Fitting a minibinder to a spore coat protein

The surface this binder covers is mostly one face of a helix, where greasy side chains run between polar ones, with a loop alongside. The target is a spore coat protein from the Terrabacteria group, possibly a single domain of it, and the binder has 77 residues. All structures and binding effects here are model predictions, not experimental findings.

Target sequence: MNCTNKNGNCINEILSVILVLQENACPENCLDTCDRPMLGGGANCLICNTRPVMLYTCCANGQPWSMPIAKEATACAAGTTSDTCSTVFRVEKIEGNCCTFRVLVTNPDETSLNPYVSTNSFFTMDCSCLCCIRCLTDCYVDCVC

Starting binder: GSTLEIKSGNLYFKIVREEIDGETYFFLYVYYNDVELSSGRLRFSKEEALEKFEKIFSELIEGFEEFIEEFKEFFNQ

Predicted structure:
Amino acid sequence: MNCTNKNGNCINEILSVILVLQENACPENCLDTCDRPMLGGGANCLICNTRPVMLYTCCANGQPWSMPIAKEATACAAGTTSDTCSTVFRVEKIEGNCCTFRVLVTNPDETSLNPYVSTNSFFTMDCSCLCCIRCLTDCYVDCVC
Amino acid sequence: GSTLEIKSGNLYFKIVREEIDGETYFFLYVYYNDVELSSGRLRFSKEEALEKFEKIFSELIEGFEEFIEEFKEFFNQ
């Protein structure tokens, strides 16, 4: 069966697939914690619900897009990673060329297998301004449904 | 068939029907220019599979409606 794809450029196509995969990776679509040997096993049955991405605009000279981790904060310089700025995001919504991302931060809990935690900081950008996305290792992020 | 393949431009989708412990499941694999975008396979139960895949493909594939009956036949096998 051969069909026509609704999304025409490579970054938008890839982000659209990532979004669909993330939306369908909720517990009902994967083995949840009840189906894995939690009491005696490892995390090998964990559900990955997030493909974190870094975003590079065409005008940033290779510097990744950076956004504040708090909703009330105002700005981060490109390439900046700090206690208040992050370059790692989760795609949450796509409407045409308008792509909405959630800001993720490094998980401060060193014992956790989850490398990132979610924030309530979101931004929308024109994905046609992106020249590169860098997909990071699939992981689980809590509280993103 | 236990496998349904859909090619749309640079995207290639593969759905595999498998029985595991007496239950039927459907797994989705997605490739962009032969590079797998699905890390690990998404698993769908028999009860939810048709609705989920209809939604997924109607969002990603223009003209999917023209093939929906052939698509439904795969899930009723």
């Amino acid at each position: 069966m051969n069909c026509t794809n609704k999304n025409g450029n490579c970054i938008n196509e890839i982000l659209s697939v990532i979004l669909v995969l993330q939306e369908n990776a909720c517990p009902e679509n994967c083995l949840d914690t009840c189906d894995r040997p939690m009491l005696g096993g490892g995390a090998n049955c964990l559900i990955c619900n997030t493909r974190p991405v870094m975003l590079y605009t065409c005008c940033a000279n290779g510097q990744p897009w950076s956004m504040p981790i708090a909703k009330e904060a105002t700005a981060c310089a490109a390439g900046t990673t700090s206690d208040t700025c992050s370059t790692v995001f989760r795609v949450e919504k796509i409407e045409g060329n308008c792509c909405t991302f959630r800001v993720l931060v490094t998980n401060p809990d060193e014992t956790s297998l989850n490398p990132y935690v979610s924030t309530n900081s979101f931004f929308t950008m024109d994905c046609s301004c992106l020249c590169c996305i860098r997909c990071l290792t699939d992981c689980y992020v809590d509280c993103v449904c | 068939g236990s496998t349904l393949e859909i090619k749309s431009g640079n995207l290639y989708f593969k759905i595999v029907r498998e029985e595991i412990d007496g239950e039927t499941y459907f797994f989705l694999y997605v490739y962009y220019n032969d590079v797998e975008l699905s890390s690990g396979r998404l698993r769908f139960s028999k009860e939810e599979a048709l609705e989920k895949f209809e939604k997924i493909f109607s969002e990603l594939i223009e003209g999917f409606e023209e093939f929906i009956e052939e698509f439904k036949e795969f899930f009723n096998q």

At the outset, the binder's strands and first helix lie against the target helix from Cys10 to Ala25, and a binder loop reaches the target's Arg51. Every edit is made in the binder, and each variant is compared with the template, meaning the best design so far.

Does Lys7Ala + Glu70Asp, at strand and helix positions with no steady target contact, impair binding? No, predicted binding is left intact, and the template stays. Neither new residue reaches the target, though the binder shifts, bringing its Val30 onto the target's Leu21 and its Ser39 backbone into a hydrogen bond with Asp138.

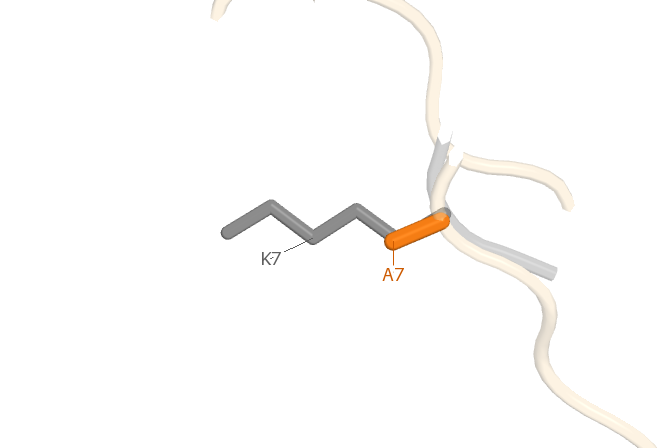
Lys7Ala, with the old binder overlaid on the new pose, the old side chain gray and the new one orange; target residues, blue in these close-ups, are too distant to appear. Throughout, dashed lines are the polar contacts of just the one model drawn; a bond that most other predictions lack is treated as absent in the text.

Would Asn10Tyr, at a loop residue that only grazes the target's Glu13, make the binder better? Probably not; it looks unchanged and is set aside. The modelled pose is too uncertain to say what the ring touches.

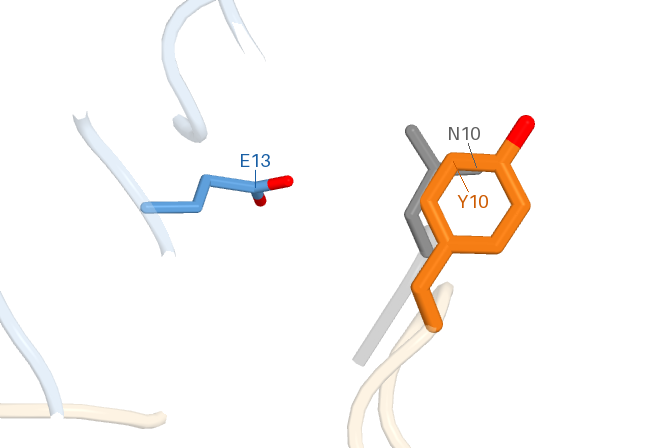
Asn10Tyr and the target's Glu13.

Is Leu11Met + Ser39Arg worth making? The binder's Leu11 rests on the target's Val17, while Ser39 brushes Arg51 and Asp138. Not for binding: no change is expected, and neither edit is kept. Met11 hardly reaches Val17, Arg39 finds no steady partner, and contacts with the target's Asn24 and Ala25 fade without an evident cost.

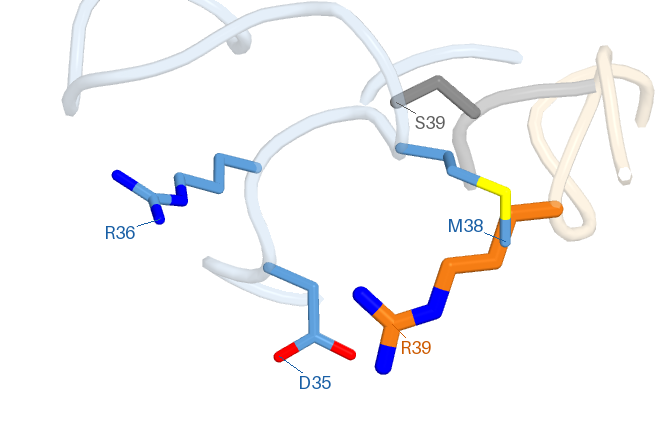
Ser39Arg, with the old binder overlaid on the new pose, near the target's Asp35, Arg36 and Met38.

Is Tyr32Leu + Glu59Gln worse at binding than the template? The binder's Tyr32, on the third strand, lies against the target's Cys10, Glu13 and Ile14 and hydrogen-bonds to Glu13. Glu59, on the first helix, sits near the like-charged Glu23. No, the prediction is about equivalent, and the template stands. With no reliable pose, however, this is weak evidence that the tyrosine is dispensable.

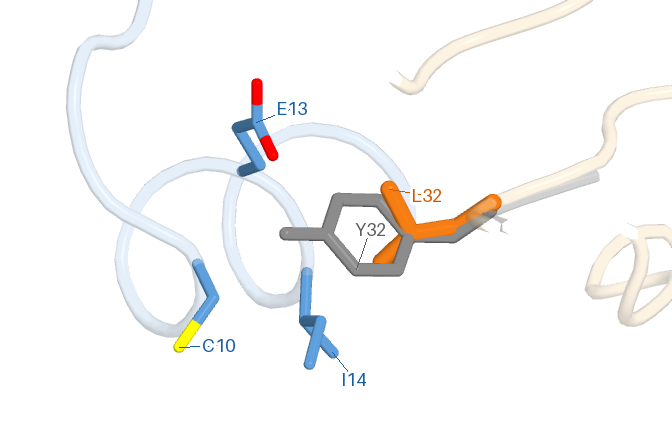
Tyr32Leu with the target's Cys10, Glu13 and Ile14.

What does Leu37Ile + Phe71Trp do to affinity? In the binder's loop, Leu37 touches the target's Val17 and makes a backbone hydrogen bond to Arg51; Phe71 has no steady contact. No effect on predicted affinity is discernible, so both edits are dropped. Again the pose is too doubtful to interpret.

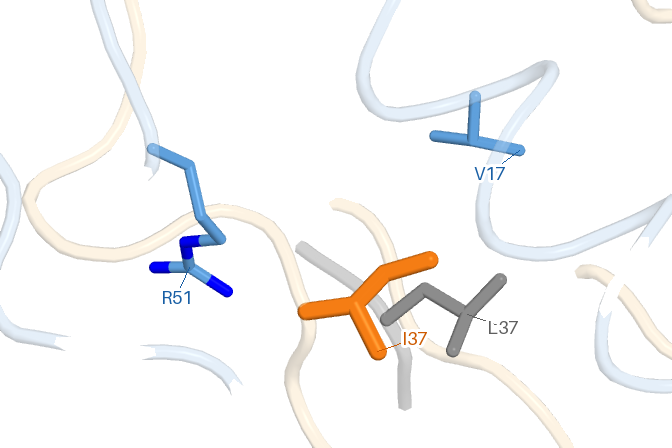
Leu37Ile with the target's Val17 and Arg51.

Is Val35Ile + Ser39Leu a stronger binder than the template, or a weaker one? Both sit in the binder's loop, Val35 without a steady contact and Ser39 just skimming the target's Arg51 and Asp138. It is predicted to be far stronger and becomes the template. Leu39 nestles among the target's Leu21, Gln22, Cys48, Asn49, Thr50, Arg51 and Asp138. The pose shifts, the binder's Val30 meets Leu21, and the backbone bond to Arg51 passes from Leu37 to Ser38. Filling a hollow between the target's helix and loops with a greasy side chain is the likely benefit, since Ile35 makes no steady contact, but the edits are not tested separately.

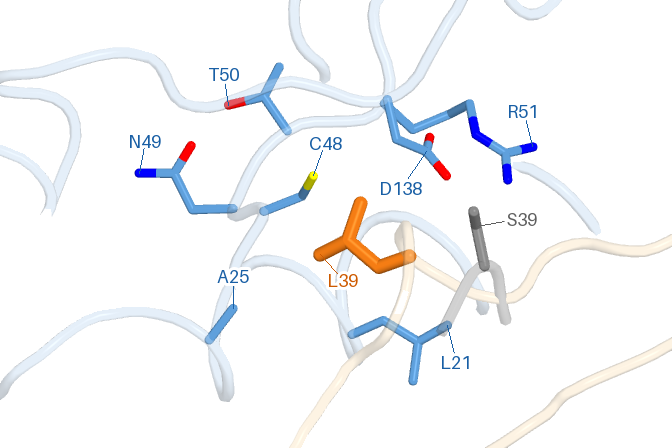
Ser39Leu among the target's Leu21, Ala25, Cys48, Asn49, Thr50, Arg51 and Asp138.

Does Ser38Leu + Leu39Phe impair binding, given that Ser38 bonds to the target's Arg51 through its backbone and Leu39 occupies that hollow? Yes, predicted binding is impaired, and the template is retained. Leu38 preserves the backbone bond, but Phe39 touches only Leu21 and Arg51, and the binder's Ile56 loses Leu21. A flat, rigid ring may fit less well than leucine, although the neighboring edit could contribute.

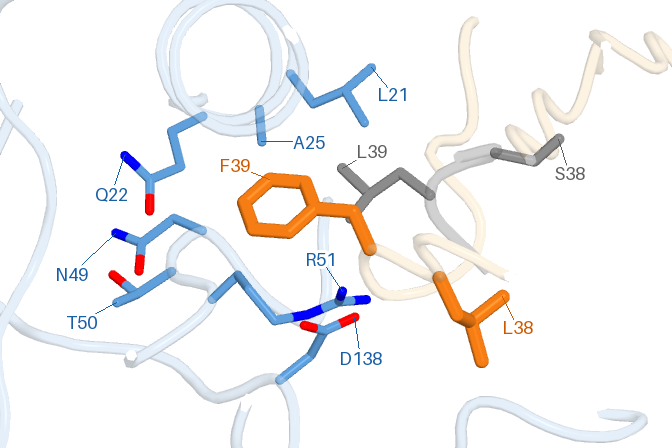
Ser38Leu + Leu39Phe with the target's Leu21, Gln22, Ala25, Asn49, Thr50, Arg51 and Asp138.

Would Glu36Asp, at a loop residue in faint contact with the target's Arg51, make the binder better? Probably, yes: binding is predicted to improve, and the edit is carried forward. Asp36 makes a backbone hydrogen bond to Arg51, and the binder's Phe44 picks up Asn24. The charge is unchanged, so the shorter side chain may help by favoring a loop shape that presents the backbone well.

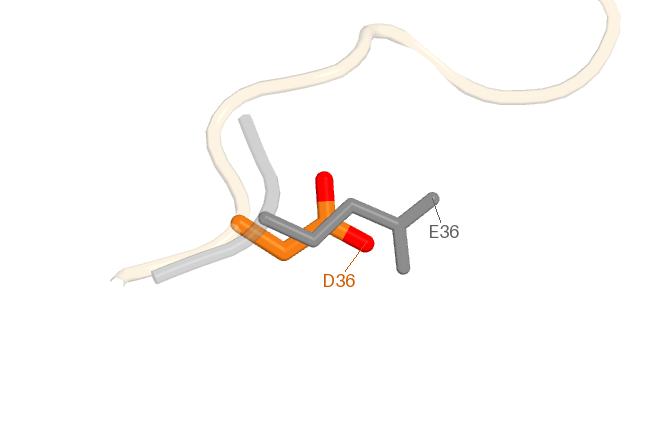
Glu36Asp, with no target residue close enough to be drawn.

Is Ile56Glu worth trying, where the binder's first helix presses on the target's Val20, Leu21 and Asn24? Probably not; binding is predicted to fall sharply, and the edit is rejected. No dependable pose emerges. A plausible reason is that glutamate loses isoleucine's snug hydrophobic fit and brings a charge to a greasy patch, where shedding water is costly.

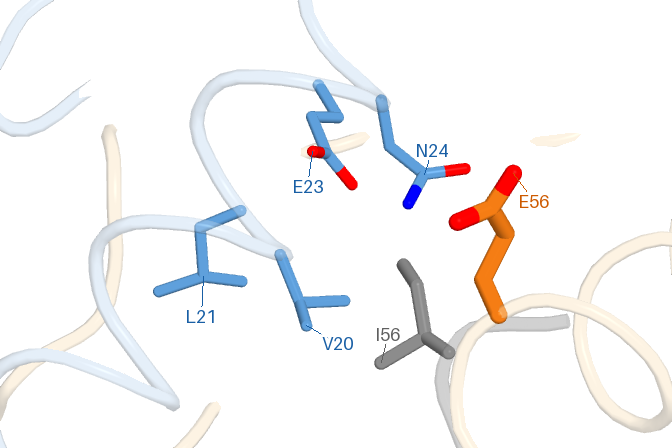
Ile56Glu with the target's Val20, Leu21, Glu23 and Asn24.

Does Leu11Ala + Leu37Gln bind worse than the template? Both leucines touch the target's Val17, and Leu37 also covers Ile14. Yes, it is predicted to be much worse and is discarded. Ala11 only grazes Glu13, and Gln37 has no steady contact. The binder moves, gaining hydrogen bonds from its Asn10 to Glu13 but losing both backbone bonds to Arg51 and the contact of Leu39 with Leu21. Stripping hydrophobic cover from the target helix probably unseats the loop, though the blame cannot be divided.

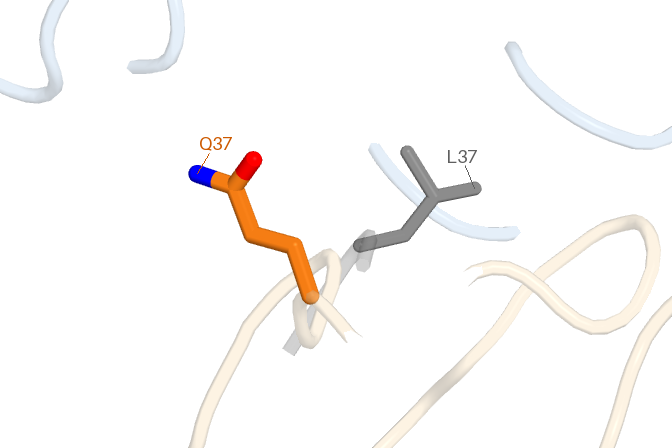
Leu37Gln, with the old binder overlaid on the new pose and no target residue near enough to show.

How does Leu37Trp + Glu59His affect affinity? The binder's Leu37 covers the target's Ile14 and Val17, while Glu59 now leans on Val20, still near Glu23. Predicted affinity drops steeply, so the template holds. Neither replacement makes a steady contact, and in the shifted pose the backbone bonds from Asp36 and Ser38 to the target's Arg51 give way to one from Leu39. Tryptophan may be too bulky here, and any relief of charge repulsion by histidine does not rescue the pair.

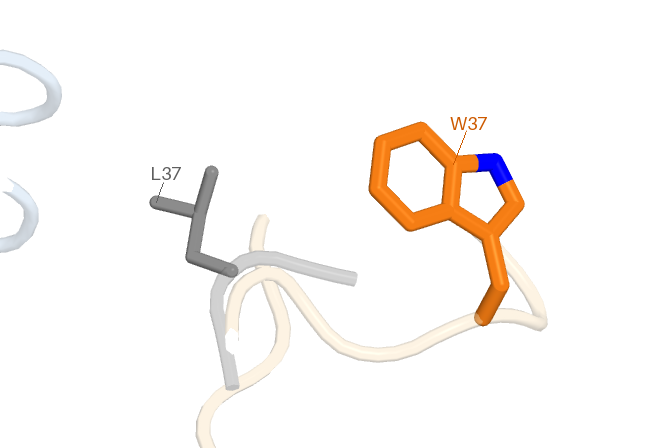
Leu37Trp, with the old binder overlaid on the new pose and no target residue within drawing distance.

Does Asp34Gly + Glu51Lys, at loop and first-helix positions lacking steady target contacts, give a stronger binder or a weaker one? A stronger one, by prediction, and it becomes the template. Neither new residue holds a steady contact in this model, although the binder's Asn10 gains a hydrogen bond to Glu13. Making the binder less negative may suit the acidic residues on and near the target helix, but the contacts do not settle the cause.

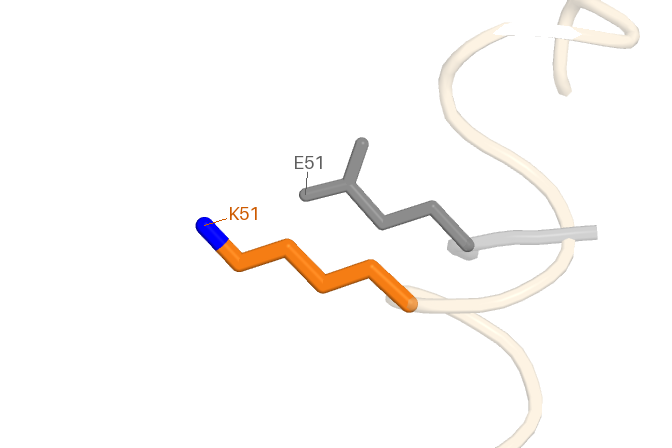
Glu51Lys, with no target residue close enough to appear.

Does Arg41Pro + Gly63Asp, at two loop positions without steady target contacts, impair binding? No, it improves predicted binding, and both edits are kept. Neither new residue engages the target, but the binder's Leu37 extends to Ile18, while Asn10 loses its bond to Glu13. Proline might stiffen the stretch just after Leu39, though its share of the gain is unknown.

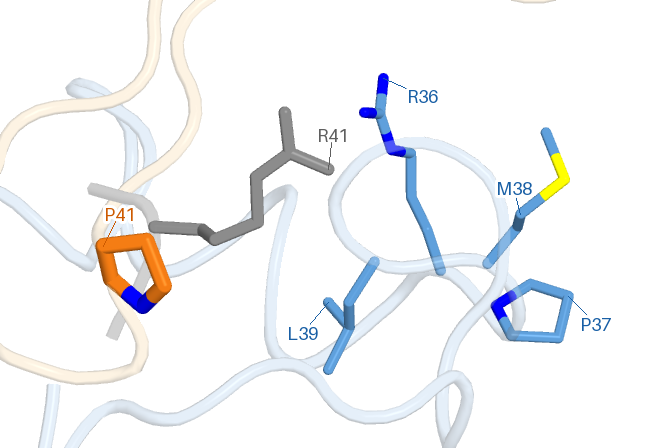
Arg41Pro near the target's Arg36, Pro37, Met38 and Leu39.

Would Gly34Asn + Leu39Phe make the binder better? Gly34 has no steady contact, and Leu39 still fills the hollow beside the target's Leu21. Probably not; the prediction is worse, and the template remains. This time Phe39 keeps all of leucine's partners and adds Ala25, while Asn34 makes no steady contact. However, the binder's Asp36 and Gly40 lose backbone bonds to Arg51 and Asp138, and Leu37 gives up Ile18 while gaining a backbone bond to Arg51. Both phenylalanine variants fare worse, suggesting that the ring disturbs the loop's fit, though each carries a second edit.

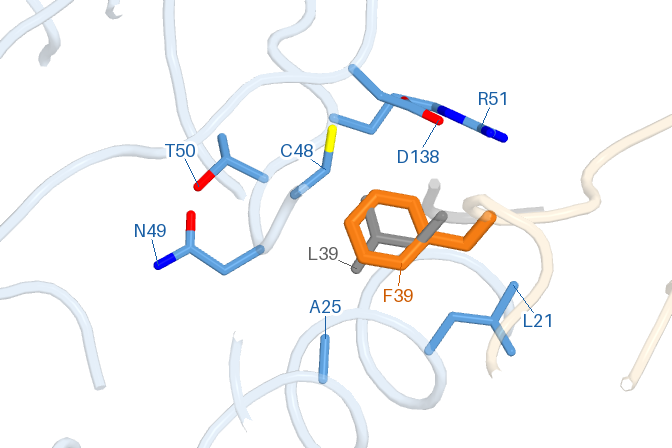
Leu39Phe among the target's Leu21, Ala25, Cys48, Asn49, Thr50, Arg51 and Asp138.

Is Tyr32Trp + Ile56Phe worth it, with Tyr32 on the target's Cys10, Glu13 and Ile14, and Ile56 on Val20 and Asn24? Probably not; a large fall in binding is predicted, and the pair is left behind. There is no trustworthy pose to inspect, but larger rings at both ends of the target helix may crowd the interface.

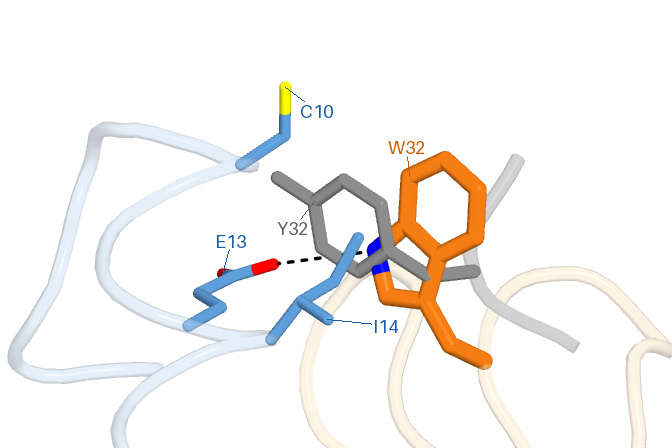
Tyr32Trp with the target's Cys10, Glu13 and Ile14.

Is Tyr32Phe + Leu37Ile worse than the template? Tyr32 supplies its hydrogen bond to the target's Glu13, and Leu37 spans Ile14, Val17 and Ile18. Yes, it is predicted to be far worse and is not adopted. Lacking the hydroxyl, Phe32 loses that bond, along with the Cys10 contact. Ile37, which branches nearer the backbone, reaches only Val17, and the binder's Asp36 lets go of Arg51. Either edit could be responsible. Earlier changes at these positions looked neutral, but against the starting design and with uncertain poses.

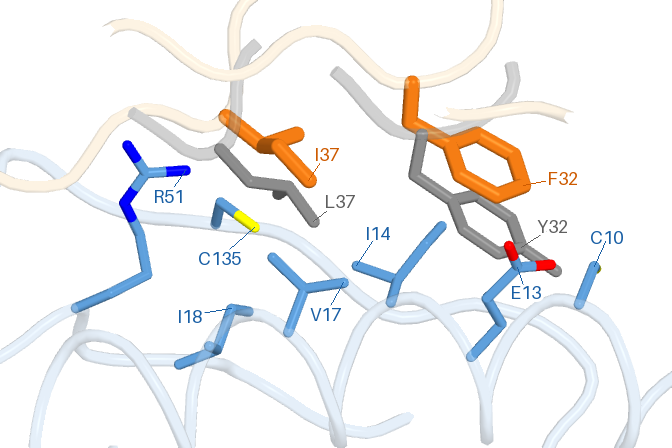
Tyr32Phe + Leu37Ile with the target's Cys10, Glu13, Ile14, Val17, Ile18, Arg51 and Cys135.

The best design overall carries Asp34Gly + Val35Ile + Glu36Asp + Ser39Leu + Arg41Pro + Glu51Lys + Gly63Asp. It is predicted to bind far better than the start, with a confidently modelled interface in which the binder's Lys51 forms a salt bridge with the target's Glu28.

Final binder: GSTLEIKSGNLYFKIVREEIDGETYFFLYVYYNGIDLSLGPLRFSKEEALKKFEKIFSELIEDFEEFIEEFKEFFNQ

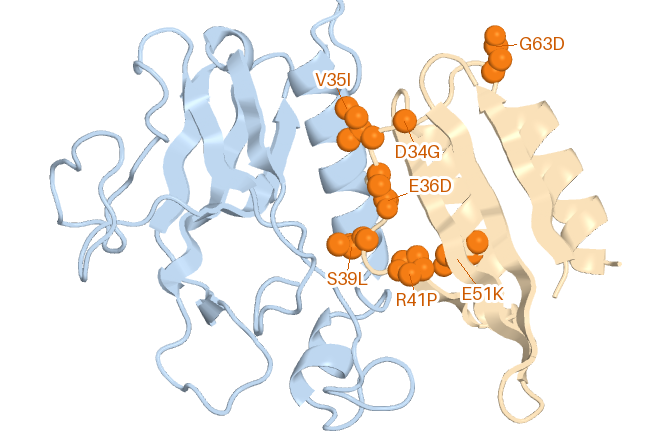
The final complex, with the target pale blue, the binder pale orange and the side chains that differ from the start as orange spheres.

The predictions favor medium-sized hydrophobic side chains along the target helix: the binder's Leu37 over Ile14, Val17 and Ile18, Ile56 and Leu60 around Val20, and Val30 and Leu42 on Leu21. Leucine at binder position 39 suits the hollow bounded by the target's Leu21, Gln22, Cys48 to Arg51, and Asp138. Tyrosine at position 32 offers both a ring for packing and a hydroxyl for the target's Glu13.

They also favor a binder loop that makes backbone hydrogen bonds from Asp36 and Ser38 to the target's Arg51, and from Gly40 to Asp138, with a positive charge near the target's Glu28 as a possible extra. The clearest thing to avoid is an acidic side chain at position 56. On the less direct evidence of paired edits, the predictions also discourage larger rings at 32, 37, 39 and 56, a polar residue or isoleucine at 37, and loss of the hydroxyl at 32.